The target is peptide deformylase from Rhodobacterales.

Target sequence: MSRRRILCWPDPALRRKAAPVEEITAEIRDLAADLLDTMYAAPGRGLAATQIGAMHRVFVMDAEWKTGPANPVIMLNPEIVWSASERVLCDEGCLSLPGIVVAVERPAEVKLRWQTLCGGMREESYRGFAAVCVQHERDHLDGQLCIDLVGDEARAMIAPALRRLEASA

Starting minibinder: NKYGLSSEEYEKLSKNYKNLALEGYKYYKKKGDLELANIAIRLYKILKASKNPEKFKEKVNKELKKQGIDAEKVREILLDMATV

A model of the two together, with the target as the first chain:
Amino acid sequence: MSRRRILCWPDPALRRKAAPVEEITAEIRDLAADLLDTMYAAPGRGLAATQIGAMHRVFVMDAEWKTGPANPVIMLNPEIVWSASERVLCDEGCLSLPGIVVAVERPAEVKLRWQTLCGGMREESYRGFAAVCVQHERDHLDGQLCIDLVGDEARAMIAPALRRLEASA
Amino acid sequence: NKYGLSSEEYEKLSKNYKNLALEGYKYYKKKGDLELANIAIRLYKILKASKNPEKFKEKVNKELKKQGIDAEKVREILLDMATV
């Protein structure tokens, strides 16, 4: 298990769509372990495989570890199967967008279905910051970033920061 | 500005900023970063004392400057606690 380099804006890998996991191989188990090690070291509360250049539909999350005990979740082939009509506005930062925070409007609650490393299916509803996390990480697997979800004014406000990241790339 | 928040940071001051500061205090205390923990709890107290949203930015900036709190450290706390 090792820490991986987190790919940052404007790396084109961040825009690729990850492929479904069809078999839970040693490679997939190693990927999940590396994602957790990388997430905790960064530090972050979520990390998608595409953020380290692995094009598999896998993300990891631990929404509350910074203020409480660690409770990691490894999600293979995650799918949002239901979203609330109620929406909330939440500040989001991203490990692939260092130094940038945007206010993003999202469904306040989602139900997520996924496969575990043991091969079983799980289904759970998320609210609060955990709901933000699962939606944020699932978007990464489709090549979507939180900055895609803001309006023109917010995008203009962060443009200088995005240009600085591009210049450093 | 060493003692103030940027325009962008003020635009992100929402009802949540008190919560982010308090959660930041818990995080940095657990991590053993006493400098950031101290700044986070002082930020929380400043935010808690503010009662007027329109004067919020002005009062927060003035108090941060008065207390000599490093604006870069405030940005670090808020970023850490907003990062997914």

All structures and changes in binding described here come from computation, and none from experiment.

What happens when the binder receives K30→Q in helix 1 and A82→Y in helix 4? The result is a large predicted loss, and the parent sequence stays. Q30 gives up the hydrogen bonds that lysine makes to the backbone of target W65 and G68. Y82 keeps alanine's contacts with target D91, G93 and V101, but binder T83 no longer rests against G93. The bulky ring may disturb the binder's tail, though either replacement could be responsible.

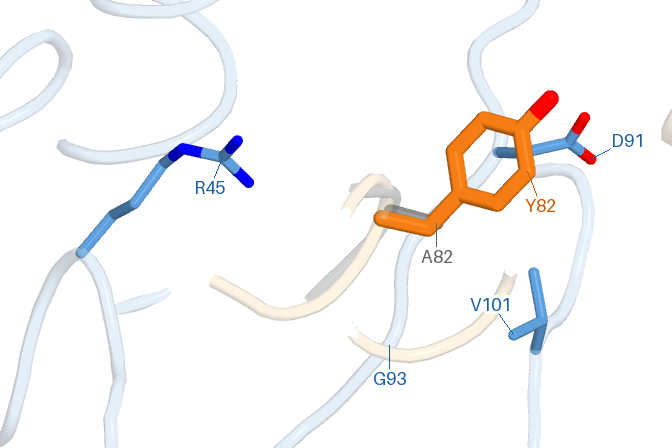
A82→Y near target D91, G93 and V101, with the old side chain gray, the new one orange and target residues blue. Here and below, any dashes link polar atoms that lie close in one sampled model; the text counts only contacts that most of the models share.

How does a mutant with Y17→M and Y27→H in helix 1 and L79→A in helix 4 compare? Its modelled interaction is weaker, so it is dropped. H27 adds a hydrogen bond to the backbone of target K66. However, M17 loses tyrosine's contact with target D91, and A79 only grazes target V101, where leucine lies against both G99 and V101. The lost packing probably outweighs the new bond.

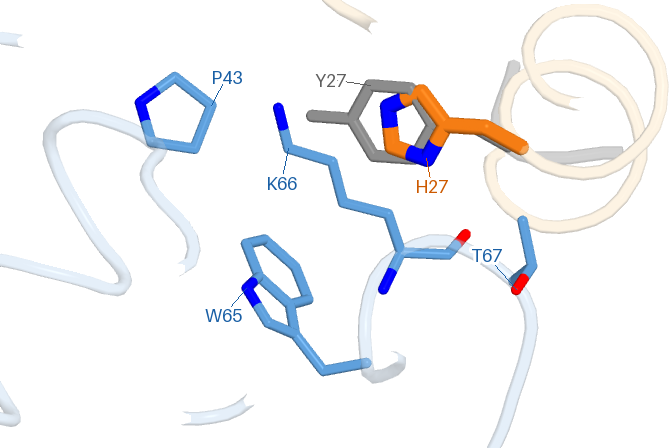
Y27→H beside target P43, W65, K66 and T67.

What if K30→Q is paired with N16→R, also in helix 1? Predicted binding is essentially unchanged, and the parent sequence is retained. Asparagine 16 hardly reaches the target, whereas arginine forms a salt bridge with target D91. Q30 again loses its hydrogen bonds. The two effects may cancel, or both may be small.

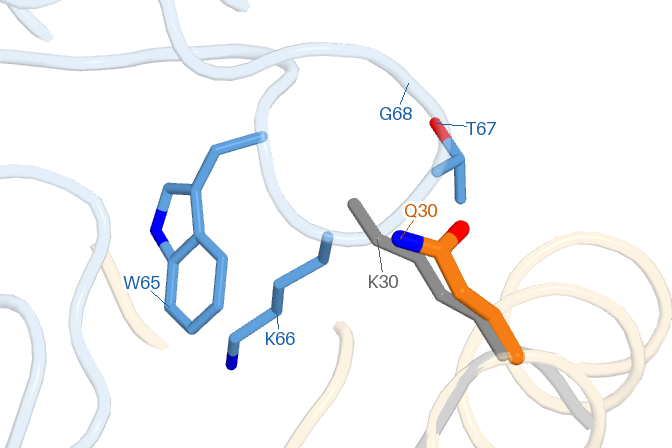
K30→Q alongside target W65 to G68.

What do L79→Q and A82→K do in helix 4? They are computed to be unfavorable and are not kept. Q79 trades packing on target V101 for a hydrogen bond to the backbone of I100, and K82 adds a salt bridge with target D91. Polar groups must shed water to make such bonds, so these may not repay the loss of leucine's hydrophobic contact.

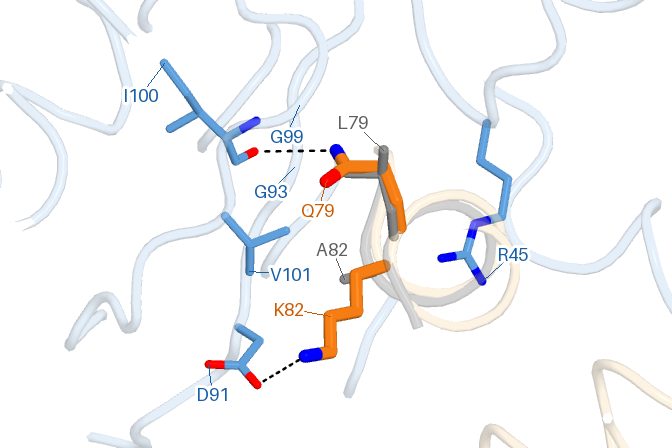
A82→K and L79→Q with target D91, G93, I100 and V101.

How does the binder respond to E11→K in helix 1 and V84→I at its C-terminus? The pair is predicted to be harmless but no help, leaving the parent sequence in place. Position 11 has no lasting target contact with either charge. I84 occupies valine's pocket among target F129, C133 and H136 and also reaches E92, but loses a backbone hydrogen bond to R45. The pocket appears to tolerate one more carbon.

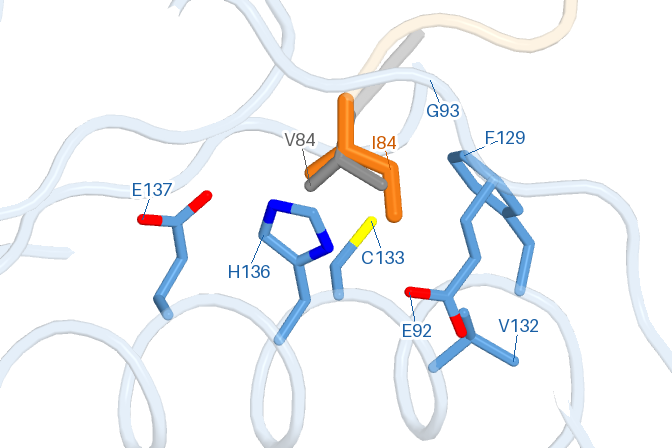
V84→I among target E92, F129, C133 and H136.

What comes of L20→F in helix 1, A82→S in helix 4 and T83→H in the tail? The modelled interaction gets weaker, and the mutant is set aside. F20 finds no steady partner, and S82 loses packing on target D91 and V101. H83 hydrogen-bonds to the backbone of target P43 but leaves G93. The whole binder shifts, which suggests that the new side chains suit the original fit poorly.

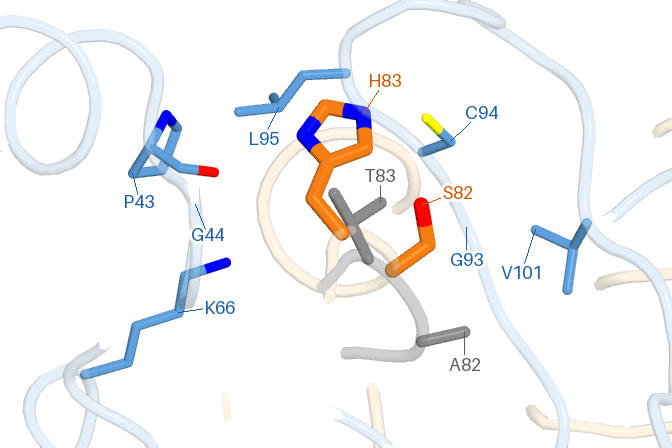
T83→H and A82→S near target P43, G93, L95 and V101.

What is the effect of the neighboring helix 1 replacements N16→H and Y17→R? They bring a predicted gain, and this mutant becomes the parent sequence. Unlike asparagine, H16 lies against target C90, D91 and F129, and it hydrogen-bonds to the backbone of D91. R17 preserves tyrosine's packing on D91 and adds a salt bridge. Binder L13 also settles onto target L89 and C90. A ring beside a positive charge seems to suit this acidic strand, though the credit cannot be divided.

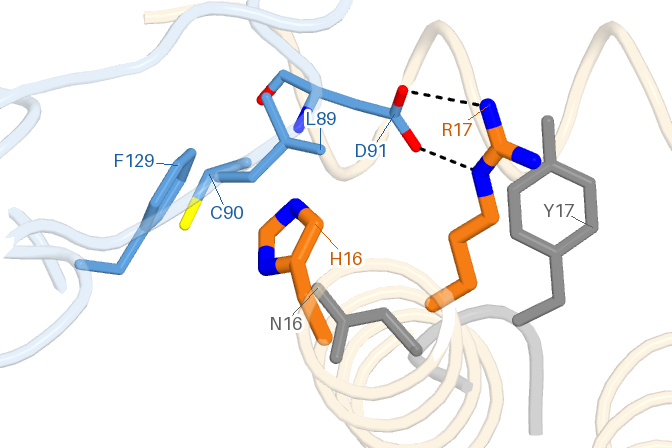
N16→H and Y17→R with target L89, C90, D91 and F129.

How do R17→F and Y27→F in helix 1 fare? They are computed to be highly unfavorable and are discarded. F27 extends its packing from target K66 to P43 and W65. F17, however, loses both the salt bridge and the packing with target D91, and binder L13 parts from target L89. Removing the charged partner of D91 is the likelier cause.

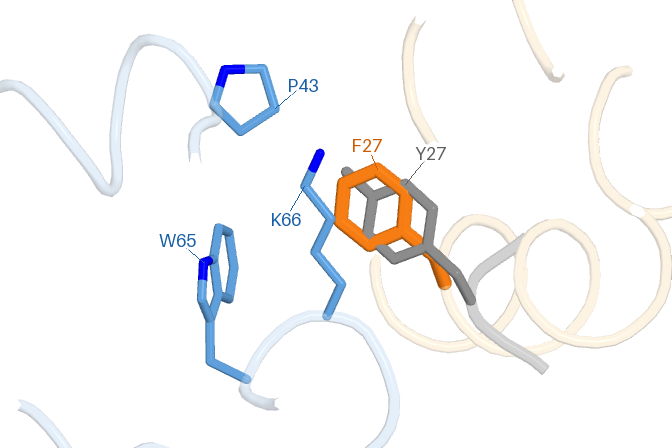
Y27→F next to target P43, W65 and K66.

What follows from E9→W in helix 1, M81→E in helix 4 and V84→R at the C-terminus? There is a large predicted loss, so the parent sequence stands. No reliable binding arrangement emerges, and the new contacts cannot be read. Valine sits against target C133, H136 and E137, with its backbone bonded to R45, G46 and G93. A long, charged arginine may not fit there, but the other replacements could contribute.

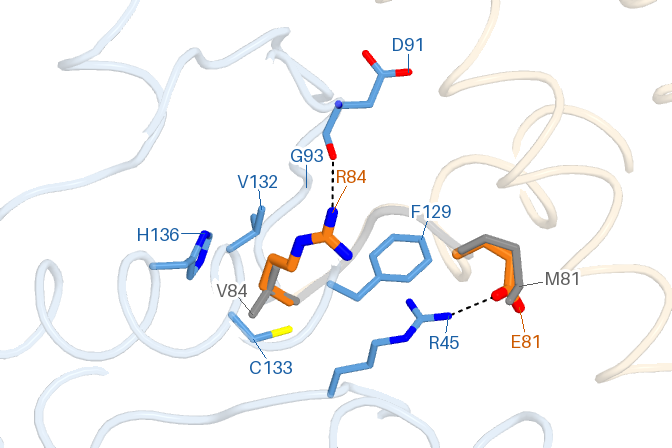
V84→R and M81→E with target R45, G93, C133 and H136.

What about E9→Q with N19→K, both in helix 1? The pair is computed to be neutral and is not carried forward. Binder E9 lies close to target E105, another negative charge. Glutamine removes that pairing but here only brushes target L89, and position 19 stays clear of the target. Relieving the repulsion does not appear to be enough in this mutant.

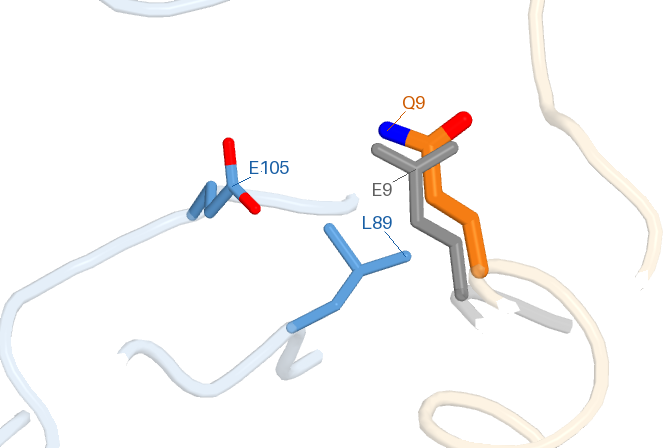
E9→Q near target L89 and E105.

What results from E9→R and Y27→Q in helix 1 with D80→R in helix 4? The combination is predicted to be harmful and is left behind. R9 makes a salt bridge with target E105 and packs on L89, but Q27 has little of tyrosine's contact with target K66. R80 keeps the backbone hydrogen bond to K66 while bringing a positive charge near that lysine. Either of those last two changes might outweigh the salt bridge.

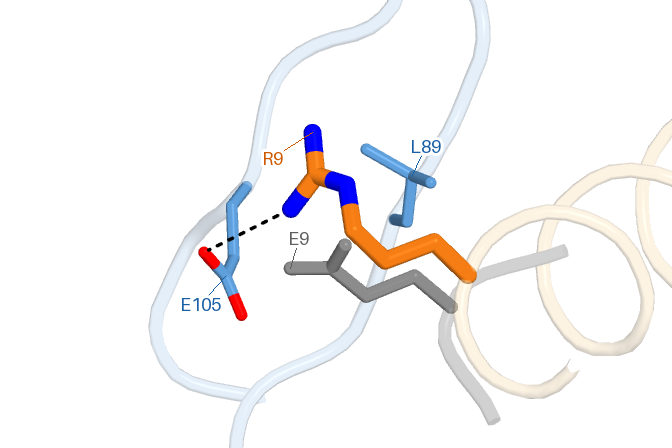
E9→R with target L89 and E105.

How does helix 4 take L79→M and D80→I? The modelled interaction holds about level, and the parent sequence remains. Methionine covers target G99 and V101 as leucine does, consistent with a need for a sizeable hydrophobic side chain. I80 adds packing on target P43 and retains the hydrogen bond to K66, which uses the binder's backbone and so does not require aspartate.

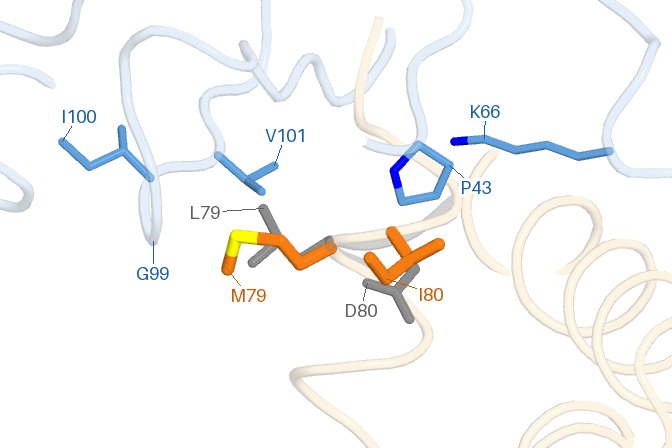
L79→M and D80→I beside target P43, K66, G99 and V101.

What happens with E9→Q and K12→Q in helix 1 plus K59→E in helix 3? They are predicted to be helpful, and all three enter the parent sequence. This time Q9 hydrogen-bonds to target E105. Q12 bonds to the backbone of both target R87 and L89, where lysine reaches only R87, perhaps because an amide can both donate and accept hydrogen bonds. Position 59 has no steady target contact. Since E9→Q brings no gain alongside N19→K, its partners here probably matter.

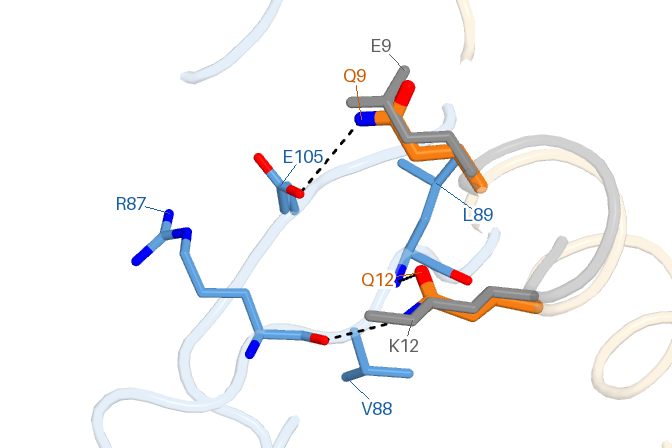
K12→Q and E9→Q along target R87, V88, L89 and E105.

What do L13→M and Y27→I in helix 1 do together with T83→L in the tail? The modelled interaction gets much weaker, and none is adopted. M13 keeps leucine's partners, and L83 still packs on target G93, C94 and L95. I27 moves from target K66 to T67, while binder E23 loses its salt bridge with target R45 and binder K26 leaves T67. Losing the ring at position 27 may loosen this region, but the contacts do not single out a cause.

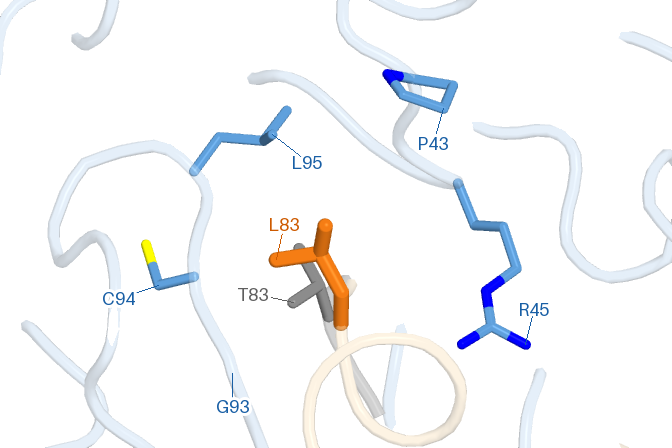
T83→L near target R45, G93, C94 and L95.

How do two loop replacements, L5→Y and S50→I, compare with the parent sequence? They are computed to be favorable and are both carried forward. Y5 lies on target L89 as leucine does, and nearby binder Y3 gains contact with target E153. Position 50 makes no lasting target contact before or after. The broader ring may steady the N-terminal loop, although an indirect effect of I50 is also possible.

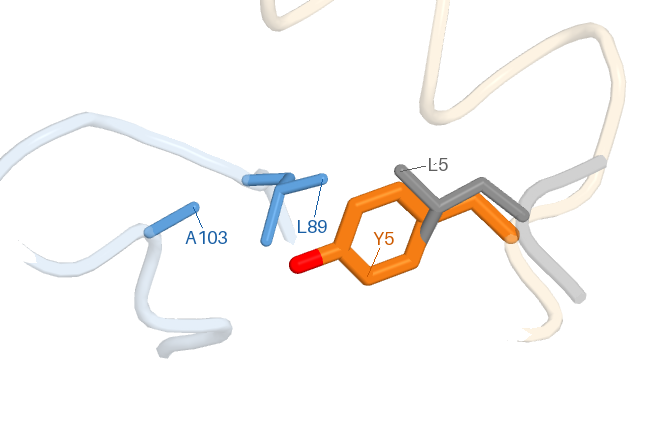
L5→Y beside target L89 and A103.

What is the outcome of M81→F in helix 4 with T83→V in the tail? It is a large predicted loss, and the parent sequence is kept. F81 retains methionine's contacts with target R45 and K66. V83, similar to threonine in shape but lacking its hydroxyl, gains a backbone bond to R45 and loses contact with target C94. Binder H16 also leaves target F129, and binder E23 loses its salt bridge with R45. These scattered changes do not fully explain so large an effect.

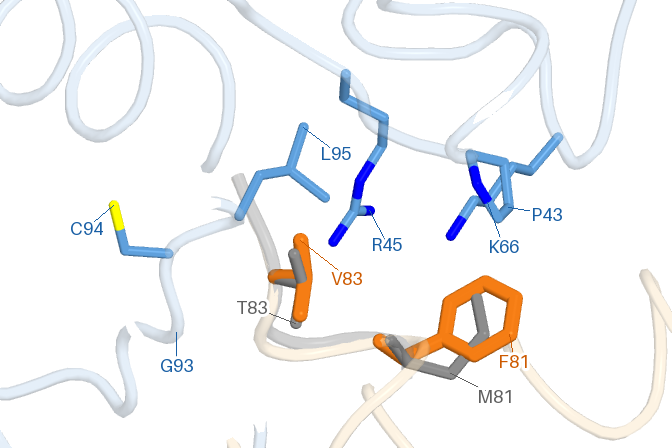
T83→V and M81→F with target R45, K66, C94 and L95.

What if L13→P in helix 1 accompanies V84→L at the C-terminus? The pair is predicted to be very harmful and is not adopted. L84 keeps valine's backbone bonds and reaches target E92, F129 and V132, though it leaves E137. P13 loses all of leucine's packing on target L89, C90 and A103, and binder Q9 loses its bond to target E105. Proline lacks the backbone NH that a helix needs, making it the more likely culprit.

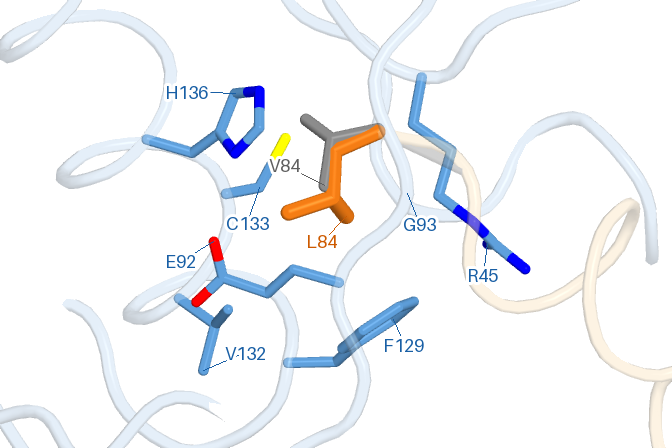
V84→L among target E92, F129, V132, C133 and H136.

The best design overall carries L5→Y, E9→Q, K12→Q, N16→H, Y17→R, S50→I and K59→E. It has a confidently modelled interface and a large predicted gain over the start.

Final sequence: NKYGYSSEQYEQLSKHRKNLALEGYKYYKKKGDLELANIAIRLYKILKAIKNPEKFKEEVNKELKKQGIDAEKVREILLDMATV

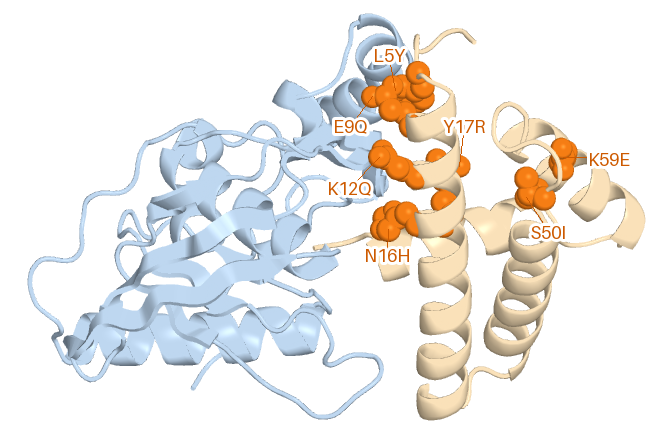
The final complex, with the target pale blue, the binder pale orange and side chains that differ from the start as orange spheres.

For this target, the predictions favor a binder that holds two main regions. Along the target strand from R87 to D91, they favor histidine at binder position 16, arginine at 17 to pair with D91, and leucine at 13 over L89 and C90. Glutamines at 9 and 12 supply hydrogen bonds to target E105 and the strand's backbone, with tyrosine at 5 resting on L89.

At the binder's C-terminus, they favor valine or isoleucine at 84 against target C133 and H136, with alanine at 82, threonine at 83 and methionine at 81 preserving the tail's fit around target R45 and G93. Leucine or methionine at 79 covers target V101, and tyrosine at 27 supports the contact with target K66.

The predictions argue against proline at 13, arginine at 84, larger residues at 82, and small or polar ones at 79, though each was tested only alongside other replacements. They also suggest that a new salt bridge or hydrogen bond is seldom worth giving up existing packing.